# Nanobody substitutions against an AsnC family protein

The target is an AsnC family protein from Pelagimonas varians.

Target sequence: MTCLFVQIQCRPGTTYKVADEIALREFHSELYSTSGQYELLMKLYVPEDEDVGKYINAKLMDIDGIERTFTTLTFKAF

Starting nanobody, numbered sequentially rather than by an antibody scheme: QVQLQESGGGLVQPGGSLRLSCAASGFTFSNANMRWYRQAPGEEREFVAFITLFGYKTNYADSVKGRFTISRDNGKNTLYLQMNSLKPEDTAVYFCVAGFGLGRDSWGQGTQVTVSS

Modelled complex:
């Protein structure tokens, strides 16, 4: 399993609904609201032989309100 | 630590109503999906109802649809189950469950609901 962080930019007024939809799907490890250019920060784990981009797109497919995502890969936790 | 304390159970006649409460502490309540499960003697735990972080989505077992309503008050860190039109088949221990994703669930100790004439 590879640990990823995904920052999610939401259309104004949709952040709580986007958060509920992500939570409904129950694939994330942690989910936070954040300040700055993005509204949500999600931690998740992806199977090591999966295409990361395809995996994330599939997990977030059809969620209304997501405008942009930015994915950060991790290699080692300390 | 995650603490979940159910209350509001008791003895009620068929057709009656009860409202269960679950007081949550030791975590940020709005970070957890919340569920009610129930377990009758000699049976496995059974899903009853589900509510997302902010309540935009709910789901119910077919056996309780139209009779039970799940709700939450994130300002009071409390989960609720309104149970109407109760039947003897609803007799069980009812558990409050907090879900943190990836099967990481925390369970309350349960409250007994008994529906009998």
């Amino acid at each position: 399993m590879t640990c990823l962080f995904v920052q999610i930019q939401c259309r104004p007024g949709t952040t709580y609904k986007v958060a509920d939809e992500i939570a409904l799907r129950e694939f994330h490890s942690e989910l936070y609201s954040t300040s700055g250019q993005y509204e949500l920060l999600m931690k998740l784990y992806v199977p090591e032989d999966e295409d990361v981009g395809k995996y994330i797109n599939a997990k977030l497919m059809d969620i209304d309100g997501i405008e942009r995502t930015f994915t950060t890969l991790t290699f080692k936790a300390f | 630590q995650v603490q979940l304390q159910e209350s509001g159970g008791g003895l009620v006649q068929p057709g009656g109503s009860l409202r269960l409460s679950c007081a949550a502490s030791g975590f940020t309540f709005s970070n957890a999906n919340m569920r009610w499960y129930r377990q009758a003697p000699g049976e496995e735990r059974e899903f009853v109802a589900f509510i997302t972080l902010f309540g935009y989505k709910t789901n119910y077992a077919d056996s309780v649809k139209g009779r039970f309503t799940i709700s939450r008050d994130n300002g009071k860190n409390t989960l609720y189950l309104q149970m109407n039109s109760l039947k003897p088949e609803d007799t069980a221990v009812y558990f409050c469950v907090a879900g943190f994703g990836l099967g990481r669930d925390s369970w309350g100790q349960g409250t007994q609901v008994t529906v009998s004439s």

All structures and binding effects described here are computed predictions, not measurements.

## 1. G55N and L102W

Are G55N and L102W together predicted to strengthen the binder's hold on the target?

No, predicted binding gets much weaker. In the starting design, G55 in CDR2 makes a backbone hydrogen bond to target D20, and L102 in CDR3 rests against target H28 and S29. The mutant cannot be placed reliably on the target, and neither substitution can be blamed alone.

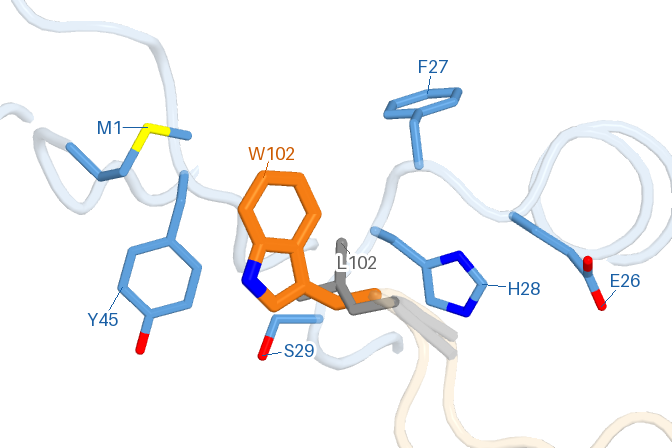
L102W near target E26, F27, H28, S29 and Y45, with the old side chain gray, the new one orange and target residues blue. In every panel, a dashed line is a polar contact in that particular model; the discussion ignores those that don't recur across predictions.

## 2. K57F

Is K57F likely to make the binder stickier toward the target?

Yes, it is predicted to be stickier. K57 in CDR2 forms a salt bridge with target E21 and touches L24. Phenylalanine gives up the salt bridge but lies against target D20, E21 and L24, suggesting that covering this helix face is worth more than an exposed charge pair. K57F joins the parent sequence, the best design so far, from which each mutant is made.

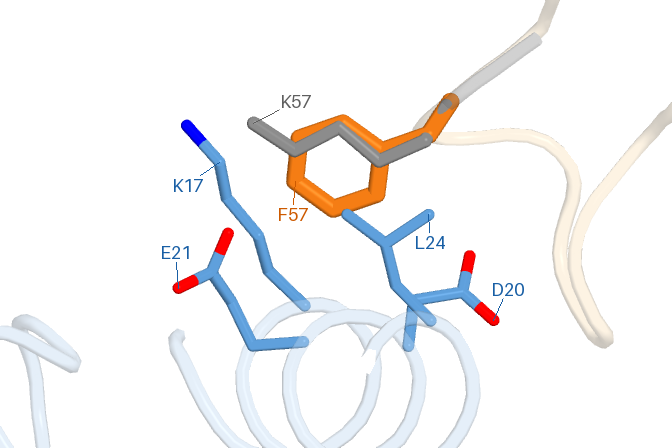
K57F beside target K17, D20, E21 and L24.

## 3. F54L

Does the F54L mutant bind more tightly than the parent sequence in the predictions?

No, it is predicted to bind less tightly. The parent's F54 in CDR2 contacts target Y16, A19 and D20. Leucine still reaches Y16 and D20 and keeps the backbone hydrogen bond to D20, but loses A19. The broader aromatic ring probably fits this patch better.

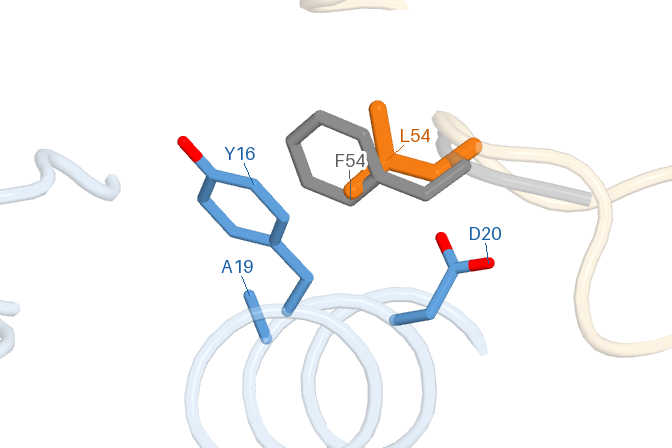
F54L beside target Y16, A19 and D20.

## 4. F54G and G55D

Is modelled binding lower or higher after F54G and G55D?

Much lower, and no dependable binding arrangement is predicted. Glycine removes the ring that covers target Y16, A19 and D20, while aspartate adds a negative charge where the binder's backbone bonds to the acidic D20. Lost packing and repulsion are both plausible causes, but this mutant does not separate them.

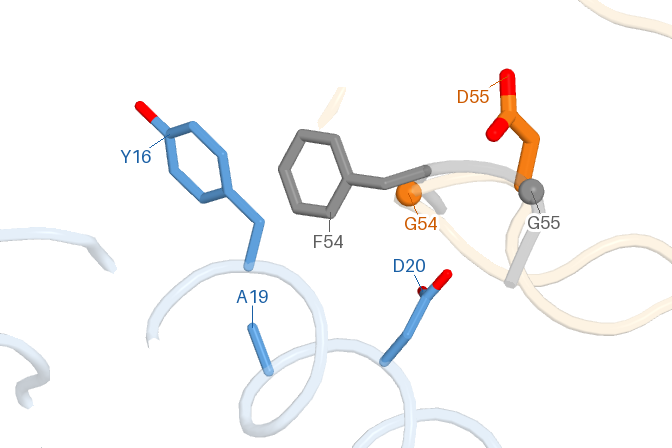
F54G and G55D with target Y16, A19 and D20.

## 5. L53I

Please excuse the basic question, but what does L53I do to predicted affinity?

It reduces the predicted affinity. Both residues at this CDR2 position touch target A23 and make a backbone hydrogen bond to target D20, so the contacts do not explain the drop. Isoleucine branches closer to the backbone, which might suit the loop less well.

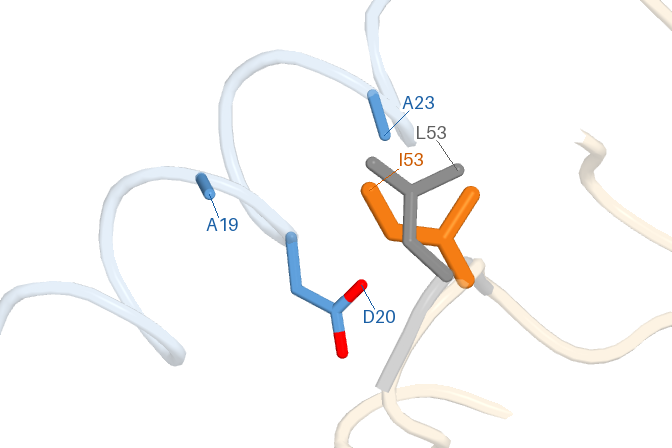
L53I next to target A19, D20 and A23.

## 6. G99K

Is G99K expected to strengthen the binder's grip?

Yes, it strengthens predicted binding. G99 in CDR3 has no stable contact with the target, whereas lysine reaches target E26. Its positive charge plausibly suits that acidic residue, although the modelled contact is packing rather than a salt bridge. Nearby, binder L102 gains a backbone-to-backbone hydrogen bond with target H28, and binder R104 loses its bond to the backbone of target S29. G99K is carried forward with K57F.

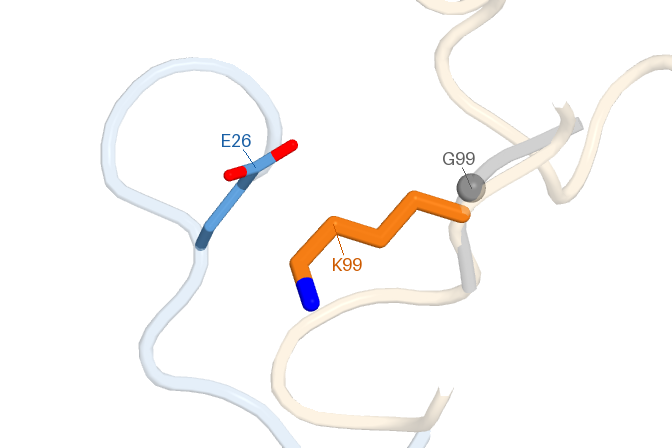
G99K and target E26.

## 7. F54K

Is F54K likely to make the nanobody stickier?

No, it is predicted to be far less sticky. The parent's ring lies across target Y16, A19 and D20, while the mutant has no trustworthy placement from which to read contacts. A positive charge might look attractive beside target D20, but a flexible lysine seems a poor replacement for a flat, nonpolar surface.

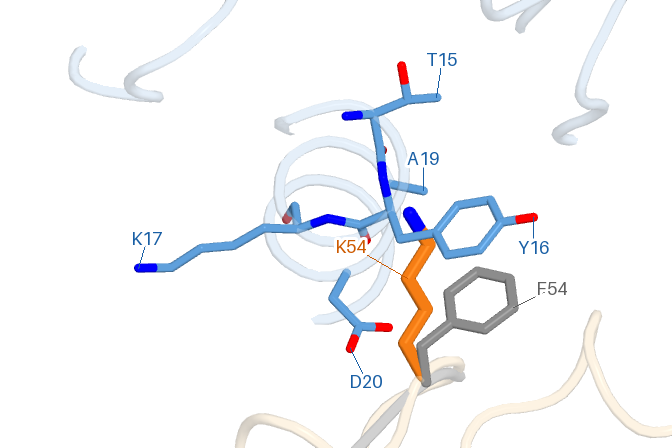
F54K laid onto the parent's pose, near target Y16, K17, A19 and D20.

## 8. R35S

Is the R35S mutant predicted to bind more tightly than the parent sequence?

No, less tightly in the model. R35 in CDR1 forms a salt bridge with target E26, and the short serine makes no lasting contact. Binder N33 and K99 also lose their contacts with E26, suggesting that arginine helps organize this cluster. In CDR3, L102 loses its backbone bond to target H28, and new contacts from L102 and R104 to target S29 apparently do not compensate.

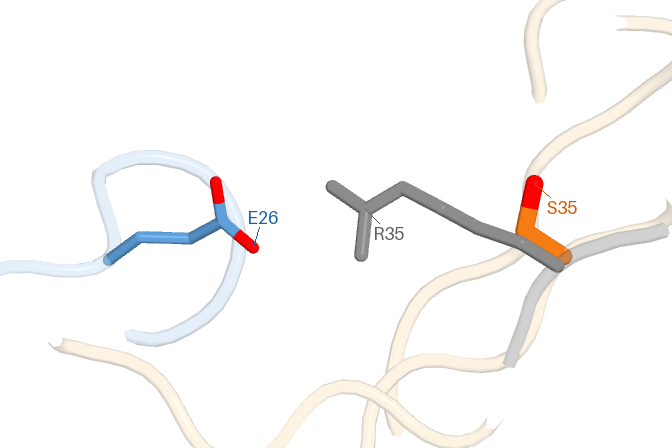
R35S and target E26.

## 9. F57L

Is computed binding lower or higher after F57L?

Computed binding is lower. Leucine keeps the contacts with target E21 and L24 but, unlike phenylalanine, does not reach D20. Alongside K57F, this suggests that the position benefits from the breadth of the ring as well as its nonpolar character.

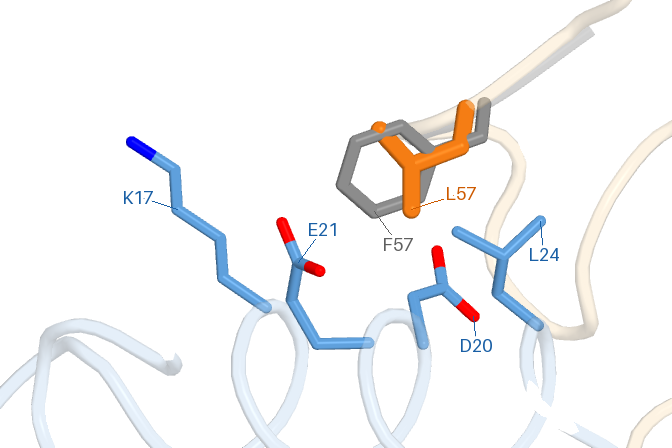
F57L beside target K17, D20, E21 and L24.

## 10. N33S and G101D

What do N33S and G101D do to affinity in the predictions?

They greatly reduce predicted affinity. N33 in CDR1 sits against target A23 and hydrogen bonds to its backbone and to target E26, while serine only grazes A23. In CDR3, G101 merely brushes target E26 and H28, while aspartate bonds to H28 and the E30 backbone and touches S29. Binder L102 loses its backbone bond to target H28. The new bonds may fail to repay these losses, or the added charge may be unwelcome near target E26; neither substitution is tested alone.

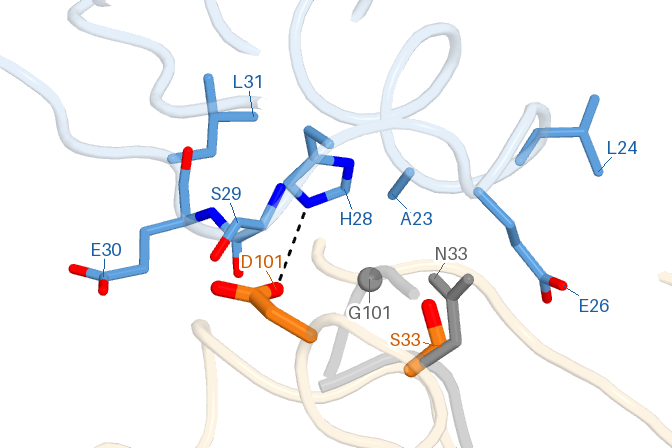
N33S and G101D with target A23, E26, H28, S29 and E30.

## 11. L53F

Does L53F strengthen the modelled hold on the target?

No, modelled binding gets weaker. Phenylalanine keeps the contact with target A23 and the backbone bond to target D20, and binder T52 even gains a contact with A23. Nothing in these contacts accounts for the decline. As with L53I, leucine's shape may simply fit better.

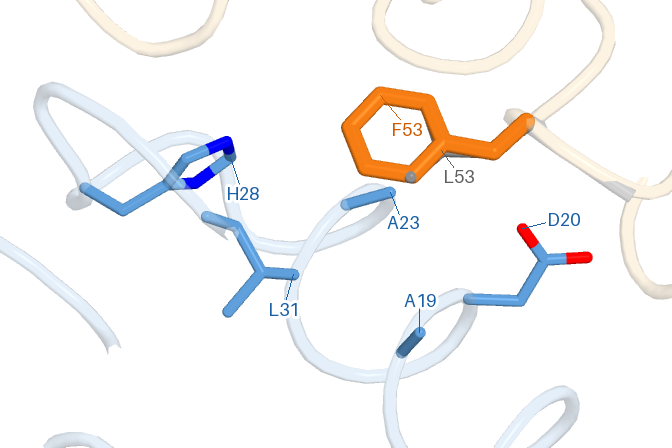
L53F among target A19, D20, A23, H28 and L31.

## 12. L53S and G55N

Are L53S and G55N likely to make the binder stickier?

No, it is expected to be far less sticky, and no reliable complex emerges. In the parent, both positions bond to target D20 through their backbones, and L53 also meets target A23. Serine offers less nonpolar surface, and asparagine may disturb a turn that needs glycine. Every mutant replacing G55 fares very poorly, but each carries another substitution, so glycine's importance remains an inference.

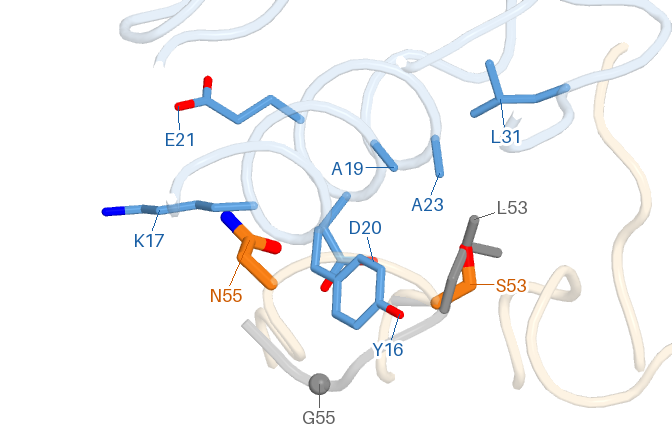
L53S and G55N laid onto the parent's pose, near target Y16, K17, D20 and A23.

## 13. N31S and R104E

Is the mutant with N31S and R104E computed to bind more tightly than the parent sequence?

Yes, it is computed to bind more tightly. N31 in CDR1 only skims target L31, and serine has no persistent contact. At binder position 104, neither the parent's arginine nor the new glutamate steadily touches the target. The contacts leave the gain unexplained, and neither substitution can take individual credit. Both enter the parent sequence.

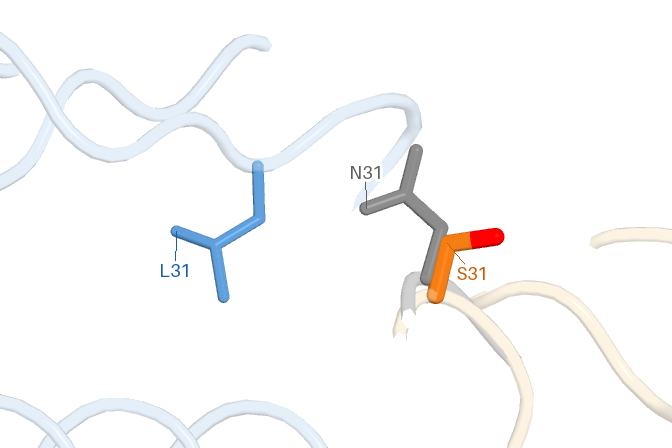
N31S near target L31.

## 14. K99G

Is predicted binding lower or higher after K99G?

Predicted binding is lower. Restoring glycine removes the contact with target E26, and binder L102 loses its backbone bond to target H28 while picking up a contact with target Y45. This mirrors G99K and supports the idea that lysine helps both directly and by positioning CDR3.

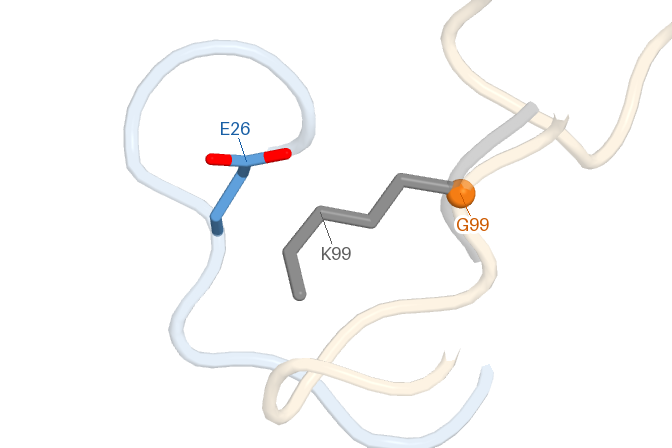
K99G and target E26.

## 15. R35N

A simple question: what does R35N do to expected affinity?

It sharply reduces expected affinity. Asparagine makes no stable target contact, so the salt bridge to target E26 disappears, and binder K99 again loses touch with E26. Binder F54 gains a contact with target A19, apparently too little to compensate. As with serine, a short, neutral side chain seems unable to replace arginine's reach and charge.

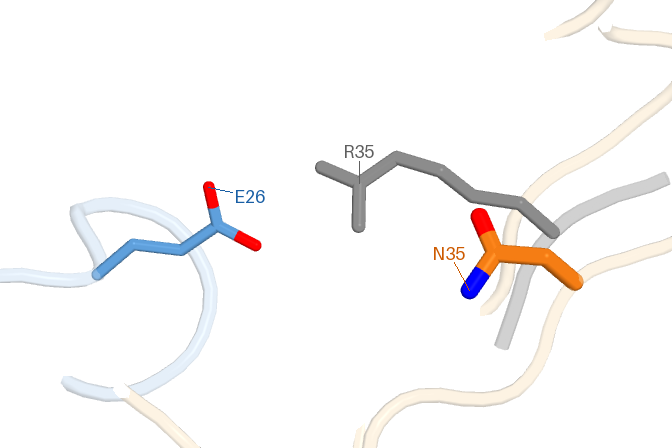
R35N and target E26.

## 16. L102Y

Is L102Y predicted to strengthen the binder's hold?

No, predicted binding stays roughly where it was. Tyrosine preserves the backbone-to-backbone hydrogen bond with target H28 and adds packing against target F27. The extra contact brings no clear benefit, perhaps because the backbone does the useful work here. The parent sequence keeps L102.

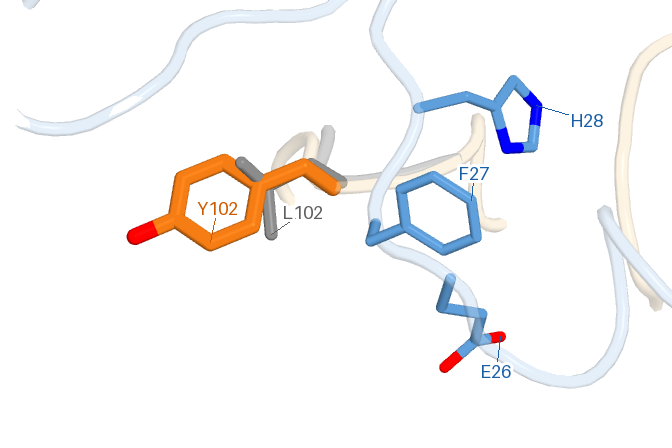
L102Y beside target E26, F27 and H28.

## 17. G101S

Is G101S likely to make the binder stickier toward the target?

No, the prediction is that it becomes less sticky. Where glycine lightly brushes target E26 and H28, serine presses against H28 and bonds to its backbone. Binder L102 loses its own backbone bond to H28 and instead touches target S29 and Y45, while binder F54 gains target A19. The L102 bond also disappears in the mutant containing G101D, so a side chain here may shift CDR3 unfavorably.

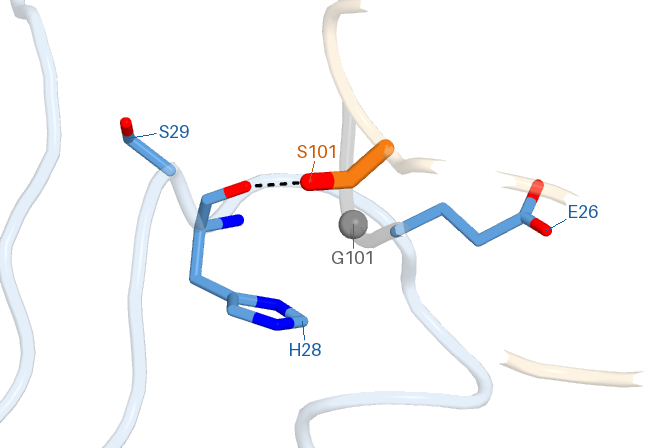
G101S near target E26, H28 and S29.

## 18. T52I and F57L

Is the mutant with T52I and F57L expected to bind more tightly than the parent sequence?

No, it is expected to bind far less tightly, with no convincing position on the target. T52 in CDR2 hydrogen bonds to target D20 and lies against D20 and L24, while binder F57 covers target D20, E21 and L24. Isoleucine lacks threonine's hydroxyl group. F57L alone causes a smaller decline in an earlier parent, so T52I probably adds to the damage, though it is never tested separately.

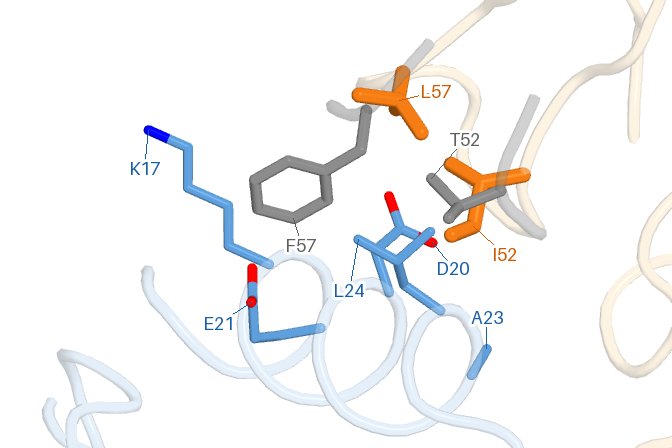
T52I and F57L with target D20, E21, A23 and L24.

## Which design comes out best?

The mutant from trial 13 does. It carries N31S, K57F, G99K and R104E, has a confidently modelled interface, and is predicted to bind far better than the starting design.

Final sequence: QVQLQESGGGLVQPGGSLRLSCAASGFTFSSANMRWYRQAPGEEREFVAFITLFGYFTNYADSVKGRFTISRDNGKNTLYLQMNSLKPEDTAVYFCVAKFGLGEDSWGQGTQVTVSS

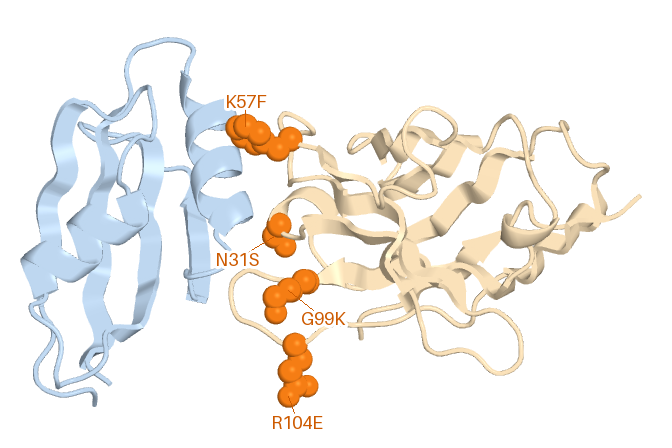
The whole final complex, with the target pale blue, the binder pale orange and the side chains that differ from the start as orange spheres.

## What does this target want from a binder?

The predictions favor a CDR2 loop wrapped around target D20, hydrogen bonding through T52 and the backbone of binder residues 53 to 56. Around it, binder F50, L53, F54, Y56 and F57 cover the target helix from Y16 to L24. Among the residues tried, phenylalanine is favored at 54 and 57 and leucine at 53. Keeping T52 and G55 looks prudent, although that evidence comes from paired substitutions.

At target E26, the predictions favor long, positively charged side chains at binder positions 35 and 99, with N33 hydrogen bonding alongside. At target H28, they favor glycine at binder position 101 and a backbone bond from position 102, where leucine and tyrosine serve about equally.

The predictions argue against replacing the rings at binder positions 54 and 57, putting a short, neutral residue at 35, or adding CDR3 contacts at the expense of the backbone bond to target H28.